# Shaping a minibinder for a VapC9 PIN-like protein

The surface this binder covers is formed by helices and nearby loops of a VapC9 PIN-like domain-containing protein from Nanoarchaeota. Hydrophobic side chains lie there among charged and polar ones. All structures and outcomes here are computed rather than measured, so the effects on binding may be mistaken.

Target sequence: MQYKILIDSNVFFIPFYYNYDIIEELKLFLNRKDINYVGLYTLRKNIIEIEDKLKSTRSEKSKKLYKLVLDYINKNNINIIETNKNNEKTDRLIVNISLSGDFIVCTQDKNLRYILRKLKVPVIFYSNKELHIIYGN

Starting binder: GDEEFYEALKEEFSPDFLESFAELFPVFAELVRQAKAGDGDAKRFLETFAKNFLTEEELKTFRRVLRRL

Structure prediction before any mutation:
Amino acid sequence: MQYKILIDSNVFFIPFYYNYDIIEELKLFLNRKDINYVGLYTLRKNIIEIEDKLKSTRSEKSKKLYKLVLDYINKNNINIIETNKNNEKTDRLIVNISLSGDFIVCTQDKNLRYILRKLKVPVIFYSNKELHIIYGN
Amino acid sequence: GDEEFYEALKEEFSPDFLESFAELFPVFAELVRQAKAGDGDAKRFLETFAKNFLTEEELKTFRRVLRRL
Repeated sequence: MQYKILIDSNVFFIPFYYNYDIIEELKLFLNRKDINYVGLYTLRKNIIEIEDKLKSTRSEKSKKLYKLVLDYINKNNINIIETNKNNEKTDRLIVNISLSGDFIVCTQDKNLRYILRKLKVPVIFYSNKELHIIYGN
Repeated sequence: GDEEFYEALKEEFSPDFLESFAELFPVFAELVRQAKAGDGDAKRFLETFAKNFLTEEELKTFRRVLRRL
């Protein structure tokens, strides 16, 4: 089975909040678990949300952070899924896309994790300095 | 039970919305049942999930659905 790893925007902040190279560690984690994957993905809408925050913030510290996050995404060759649903919430897009095929979702959002577990979509998250995977009920 | 919730959804929402949101309805129905039984955590989760998954307009409509139950 070959998965696509769909990464929520909050995951890309982990290197800067916790000094943890989340993308490198994710690749190592997937290999250790013998999980075959075709690539790492995120939504265009996730990128747009970070870009909007960069434009709107008045904090120089936050501006620097958002720029670093965007550079990190670009440097790690994350594939971008284009979305054309106007005004749909990002979590709704993540759920619907994850059900359309063989996806594992990587997210720090506990509410999104709860929904994905009920729908039996595997979820990877960072907690206690390491990665974890939950396959659902 | 859940039929009352689904019937209210069909009356308030467009067929396109119902189709696009269909996979989530059982999860929301479970939360609604728990919230009606007085589960405070379920009430909190339901509010949070609705806000995270619905536009402002859809959320207003969803609240109308909940008031009918």

Each candidate is made from the incumbent, the best design so far, and compared with it. Changes are always in the binder, which has 69 residues, so any higher residue number belongs to the target.

## Helices 3 and 4

Problem: Binder Phe53, in helix 3, rests against target Asp91, Arg92, Val95 and Ile115. What happens on changing Phe53 to Glu?

Solution: Predicted affinity is far lower, and the starting design remains the incumbent. The candidate cannot be placed reliably on the target. Glutamate probably removes hydrophobic packing while bringing a negative charge close to Asp91.

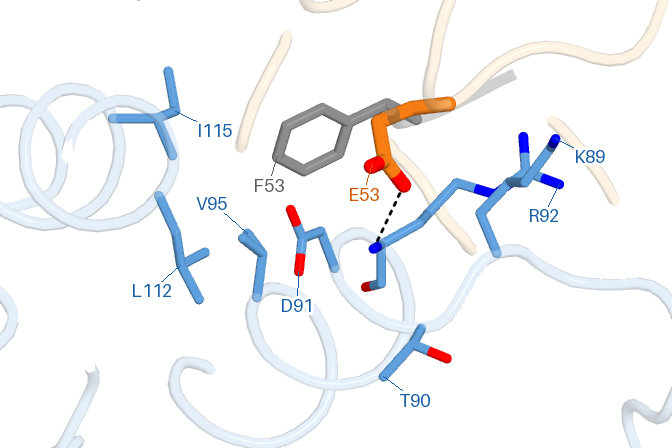
Phe53 to Glu, with the old side chain gray, the new one orange and target residues, including Asp91, Arg92, Val95 and Ile115, blue. Dashes in these pictures mark polar contacts in a single prediction; only those that persist from model to model count as bonds in the text.

Problem: In helix 4, binder Glu58 forms a salt bridge with target Arg92. How does Glu58 to Lys fare?

Solution: The change is predicted to be severely damaging, so Glu58 stays. No dependable bound arrangement emerges, plausibly because an attraction to the arginine becomes a repulsion.

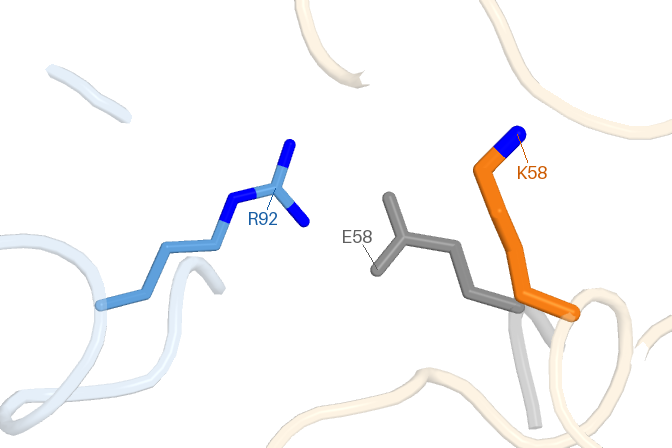
Glu58 to Lys near target Arg92, with the candidate laid onto the earlier design's pose.

Problem: Binder Phe49, in helix 3, lies against target Asn111, Tyr114 and Ile115. What does Phe49 to Leu do?

Solution: It is expected to enhance affinity greatly, and this candidate becomes the incumbent. Leucine keeps the same partners. Binder Phe45 now reaches target Tyr114 and Phe53 reaches Leu112, although binder Glu30 loses its salt bridge to Lys118. A smaller side chain may let the helix settle more snugly.

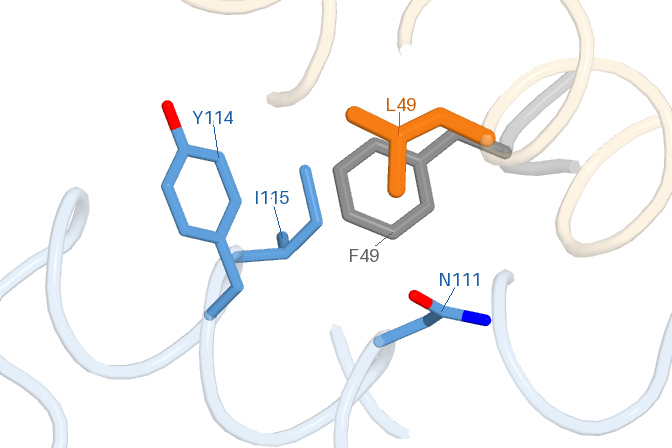
Phe49 to Leu beside target Asn111, Tyr114 and Ile115.

Problem: Binder Asn52, also in helix 3, only grazes target Lys89, Asp91, Asp109 and Asn111. What follows from Asn52 to Thr?

Solution: The candidate is predicted to bind much more weakly and is set aside. Threonine hydrogen-bonds to Asn111, bonds through its backbone to Lys89 and touches Ile115. However, the binder shifts: Phe45 gains contacts while Glu23 and Leu24 in helix 2 lose packing. The short, branched side chain may fit only at that helix's expense.

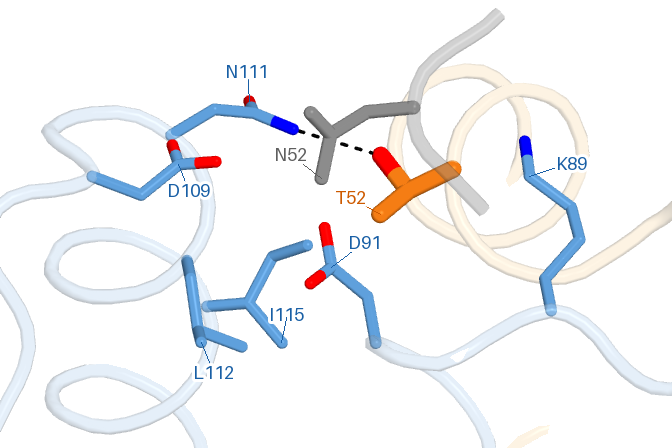
Asn52 to Thr among target Lys89, Asp91, Asp109, Asn111 and Ile115.

Problem: Earlier in helix 3, binder Phe45 leans on target Tyr114. Does Phe45 to Met make a difference?

Solution: Predicted affinity is about the same, and Phe45 stays. Methionine also touches Tyr114, suggesting that this contact does not require an aromatic ring.

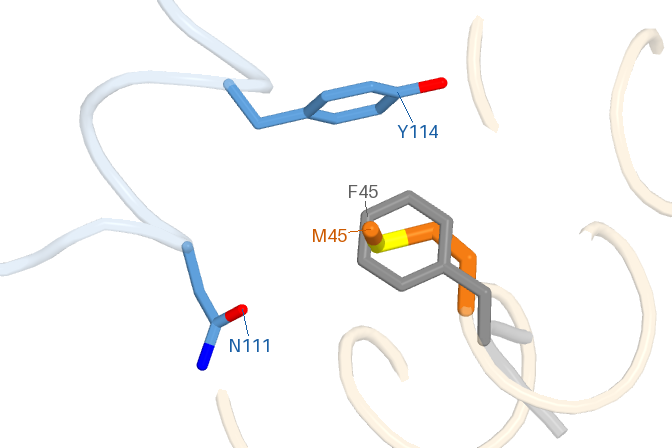
Phe45 to Met near target Asn111 and Tyr114.

Problem: Binder Thr48, in helix 3, makes only faint contact with target Asn111. What is the effect of Thr48 to Ser?

Solution: The change is predicted to be advantageous and is carried forward. Serine hydrogen-bonds to Asn111 through both side chain and backbone. Binder Asn52 gains hydrogen bonds to Asp109 and Asn111, as does binder Ser20 to Arg92. Removing a methyl group may give these polar groups room to align.

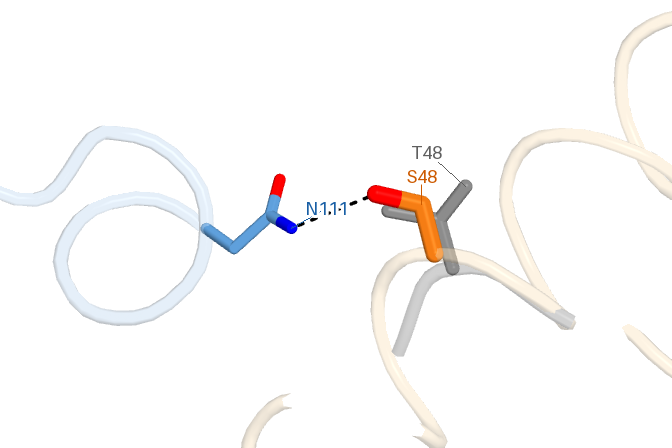
Thr48 to Ser beside target Asn111.

Problem: Binder Leu49 sits against target Asn111, Tyr114 and Ile115. How does Leu49 to Ile compare?

Solution: It is predicted to be tolerated without benefit, so leucine remains. Isoleucine keeps Asn111 and Ile115 but loses Tyr114, while binder Asn52 gains packing against Asp91 and Leu24 leaves Ile115. Either aliphatic shape seems to fit.

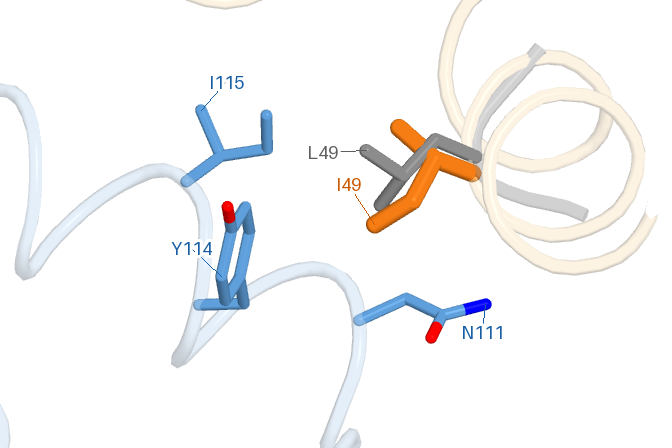
Leu49 to Ile with target Asn111, Tyr114 and Ile115.

## The loop and the polar contacts

Problem: Binder Thr55, in the loop after helix 3, brushes target Asn87 and Lys89. What comes of Thr55 to Tyr?

Solution: Expected affinity hardly moves, and Thr55 is kept. Tyrosine lies along target Asn87, Glu88 and Lys89, hydrogen-bonding to that loop's backbone and to the target's Lys45. Binder Glu19 gains a salt bridge to Lys85, but Ser20 loses its bond to Glu88 and Leu49 leaves Tyr114. The gains and losses may cancel.

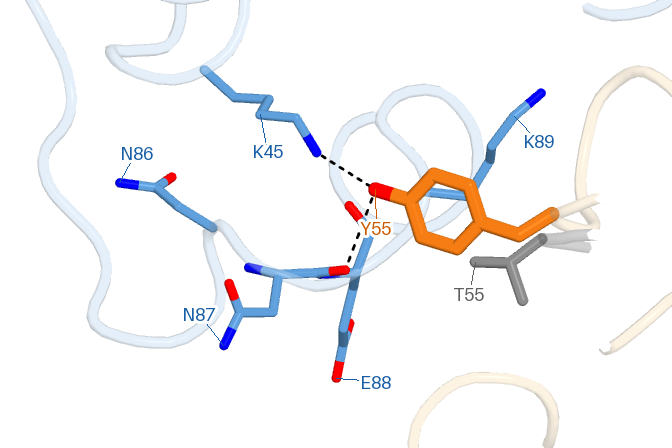
Thr55 to Tyr near target Lys45, Asn87, Glu88 and Lys89.

Problem: Binder Glu30, in helix 2, has no lasting target contact in the incumbent. What does Glu30 to Asn do?

Solution: The change is predicted to be neutral and is not adopted. Asparagine finds no steady partner either, which probably explains why the charge matters little.

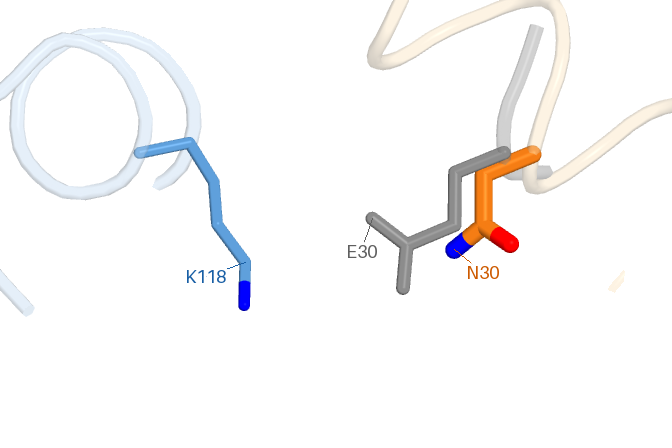
Glu30 to Asn with target Lys118.

Problem: Binder Glu58 still pairs with target Arg92. What is expected of Glu58 to Ile?

Solution: It is expected to reduce affinity sharply, so the incumbent stands. The candidate has no trustworthy placement on the target. Since a neutral replacement fares badly, as the positive one does, losing the salt bridge is the likely common cause.

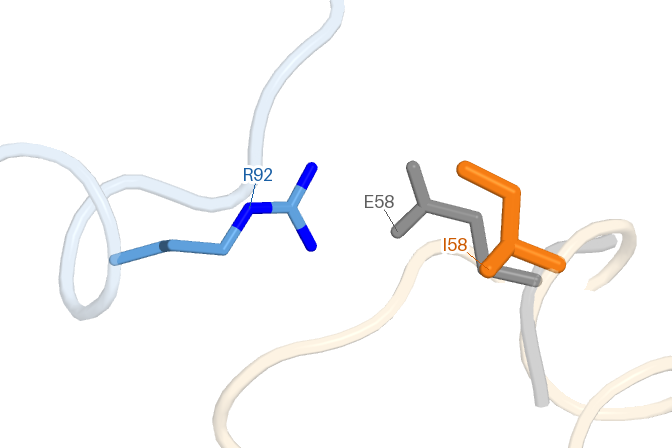
Glu58 to Ile near target Arg92, with the candidate laid onto the earlier design's pose.

Problem: Binder Asn52 now hydrogen-bonds to target Asp91, Asp109 and Asn111. How does Asn52 to Trp fare?

Solution: Predicted affinity is much lower, and Asn52 stays. Tryptophan bonds to both aspartates and reaches Leu112 and Ile115, but loses the hydrogen bond to Asn111. In helix 2, binder Phe17 leaves Arg92 and Ser20 loses bonds to Glu88 and Asn96. The bulky ring seems to disturb more than its extra packing repays.

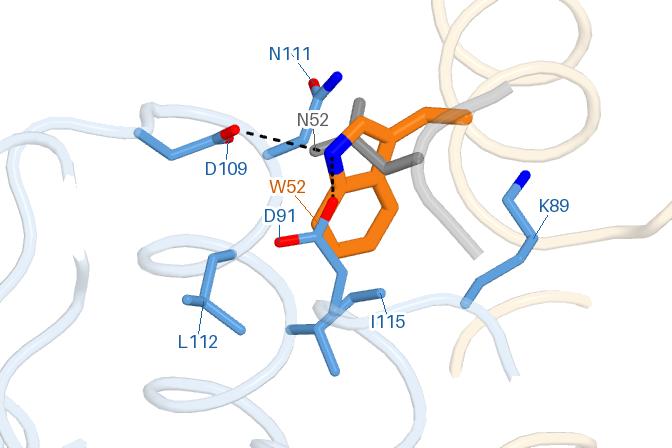
Asn52 to Trp among target Asp91, Asp109, Asn111, Leu112 and Ile115.

## Helix 2 beside target Leu99

Problem: Binder Glu23, in helix 2, rests on target Leu99. What happens with Glu23 to Pro?

Solution: The candidate is predicted to bind more tightly and becomes the incumbent. Proline touches the same leucine, so the contacts do not explain the gain. Although proline often disrupts helices, its compact, rigid ring may suit the backbone here.

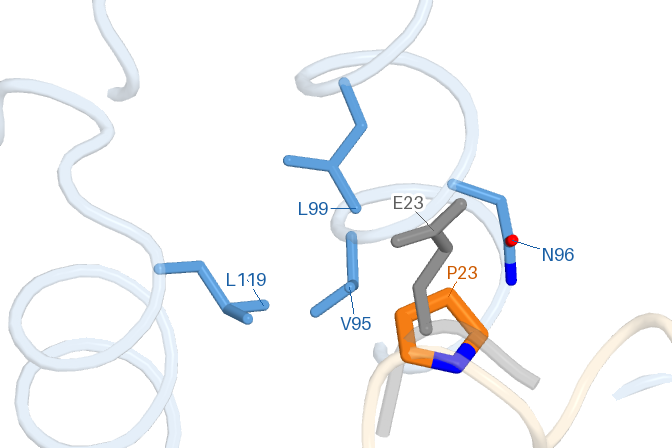
Glu23 to Pro near target Val95, Asn96, Leu99 and Leu119.

Problem: With binder Pro23 against target Leu99, what follows from Pro23 to Leu?

Solution: This change is expected to hurt, so proline is retained. Leucine touches Asn96 as well as Leu99, and binder Val27 reaches Leu119. The added contacts bring no net benefit, suggesting that proline's shape matters more than hydrophobicity alone.

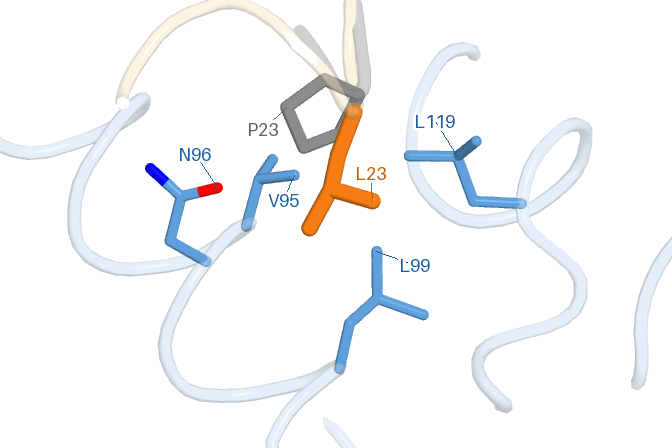
Pro23 to Leu near target Val95, Asn96, Leu99 and Leu119.

## The end of helix 3 and the adjoining loop

Problem: Binder Phe53 nestles among target Asp91, Arg92, Val95, Leu112 and Ile115, with a backbone hydrogen bond to Arg92. What does Phe53 to Tyr do?

Solution: It is predicted to be highly damaging, and Phe53 stays. Tyrosine keeps most of these contacts but loses Val95, while binder Asn52 loses its hydrogen bonds to Asp91, Asp109 and Asn111. The added hydroxyl probably fits poorly in this largely nonpolar pocket and unsettles the neighboring network.

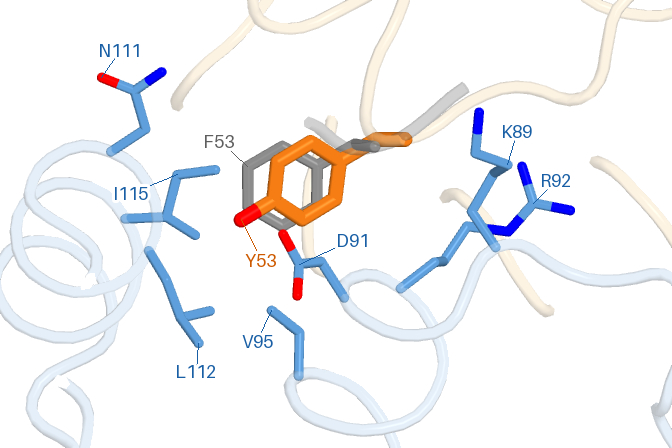
Phe53 to Tyr among target Asp91, Arg92, Val95, Leu112 and Ile115.

Problem: Binder Asn52 bonds to target Asp91, Asp109 and Asn111. How does Asn52 to Gln compare?

Solution: Predicted affinity is essentially unchanged, leaving the incumbent in place. Glutamine keeps the same hydrogen-bond partners, though binder Leu49 loses Ile115 and Phe53 loses Val95. Preserving the amide seems to make the extra length acceptable.

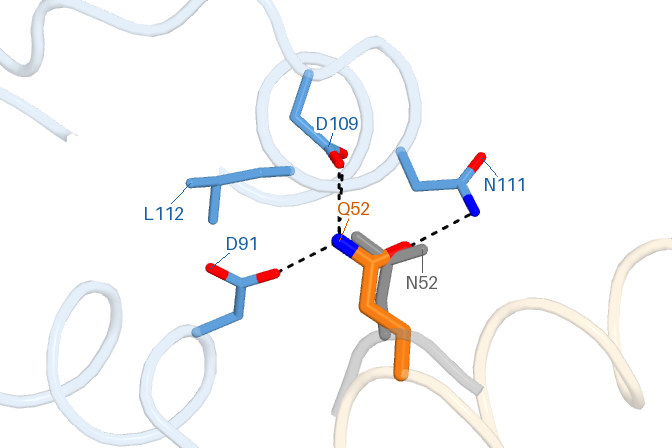
Asn52 to Gln beside target Asp91, Asp109 and Asn111.

Problem: In the loop, binder Thr55 lightly touches target Asn87, Glu88 and Lys89. Does Thr55 to His matter?

Solution: It is expected neither to help nor to hurt, and threonine remains. Histidine hydrogen-bonds to the backbone of Asn87 and Lys89 and lies against Glu88 and Lys89. As with tyrosine, the new bonds may merely replace bonds to water.

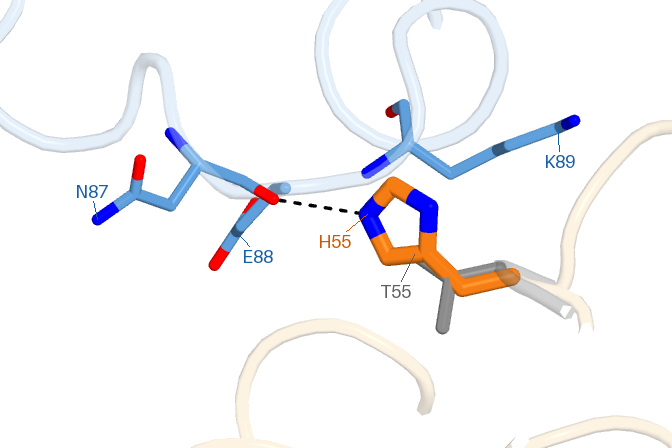
Thr55 to His beside target Asn87, Glu88 and Lys89.

Problem: The amide of binder Asn52 links target Asp91, Asp109 and Asn111. What comes of Asn52 to His?

Solution: The candidate is predicted to bind more weakly and is dropped. Histidine bonds to both aspartates and, through its backbone, to Lys89, but only touches Asn111. Binder Phe53 also trades Val95 for Asn111. A ring appears less able than an amide to satisfy the whole polar cluster.

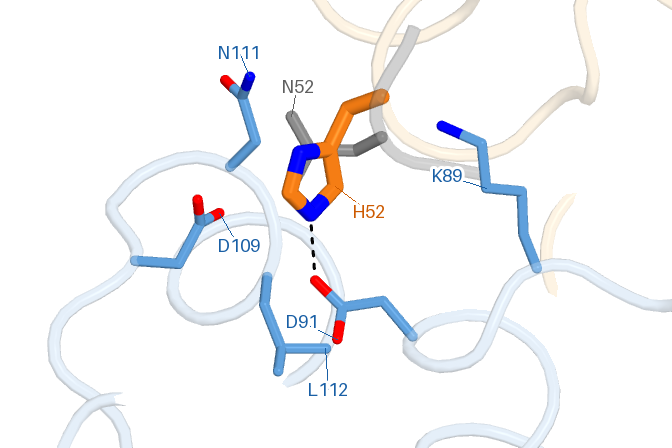
Asn52 to His among target Lys89, Asp91, Asp109 and Asn111.

Problem: Binder Phe53 occupies the space between target Asp91, Arg92, Val95, Leu112 and Ile115. What is the effect of Phe53 to Trp?

Solution: It is expected to reduce affinity greatly, so Phe53 is kept. Tryptophan retains the same partners, but binder Leu24 leaves Val95, and Ser48 and Leu49 each lose an interaction with Asn111. The larger ring may push its neighbors out of position.

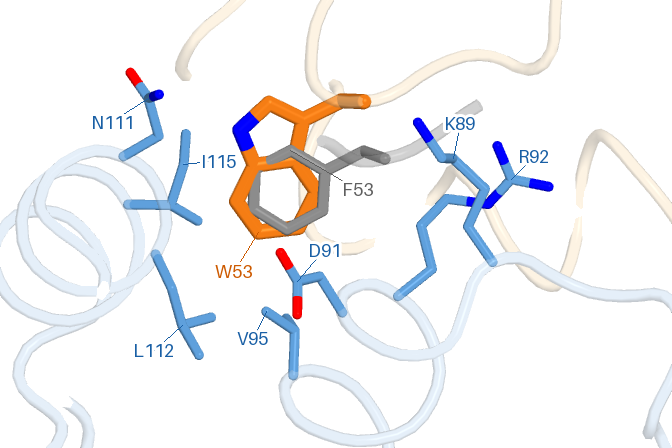
Phe53 to Trp among target Asp91, Arg92, Val95, Asn111, Leu112 and Ile115.

## The whole interface

The best design carries Phe49 to Leu, Thr48 to Ser and Glu23 to Pro, and its predicted affinity is far higher than that of the start.

Final binder: GDEEFYEALKEEFSPDFLESFAPLFPVFAELVRQAKAGDGDAKRFLESLAKNFLTEEELKTFRRVLRRL

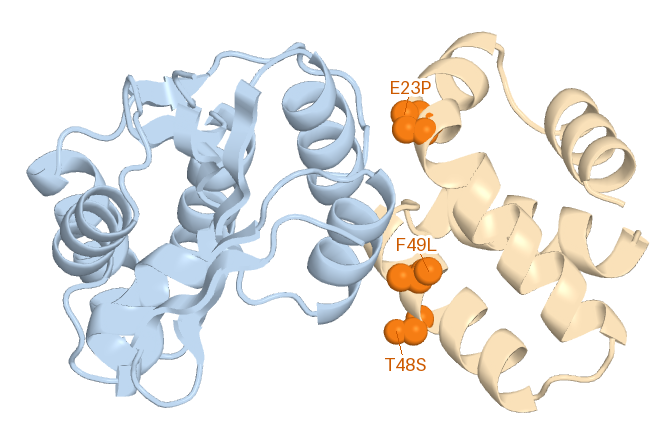
The final complex, with the target pale blue, the binder pale orange and the side chains that differ from the start as orange spheres.

The predictions favor phenylalanine at binder position 53, against target Val95, Leu112 and Ile115, and glutamate at 58, paired with Arg92. They also favor an amide at 52 that bonds to Asp91, Asp109 and Asn111, supported by a small serine at 48 and leucine or isoleucine at 49. Along helix 2, proline is preferred at 23 beside Leu99. Binder Phe17, Ser20, Leu24 and Val27 also contact the target, though alternatives there are untested.

Positions 30, 45 and 55 accept the replacements tried without predicted gain. The changes to avoid, by these predictions, are a charge or a larger aromatic at 53, loss of the acid at 58, and a ring or short branched side chain at 52. Added contacts offer little when they displace the surrounding packing and hydrogen bonds.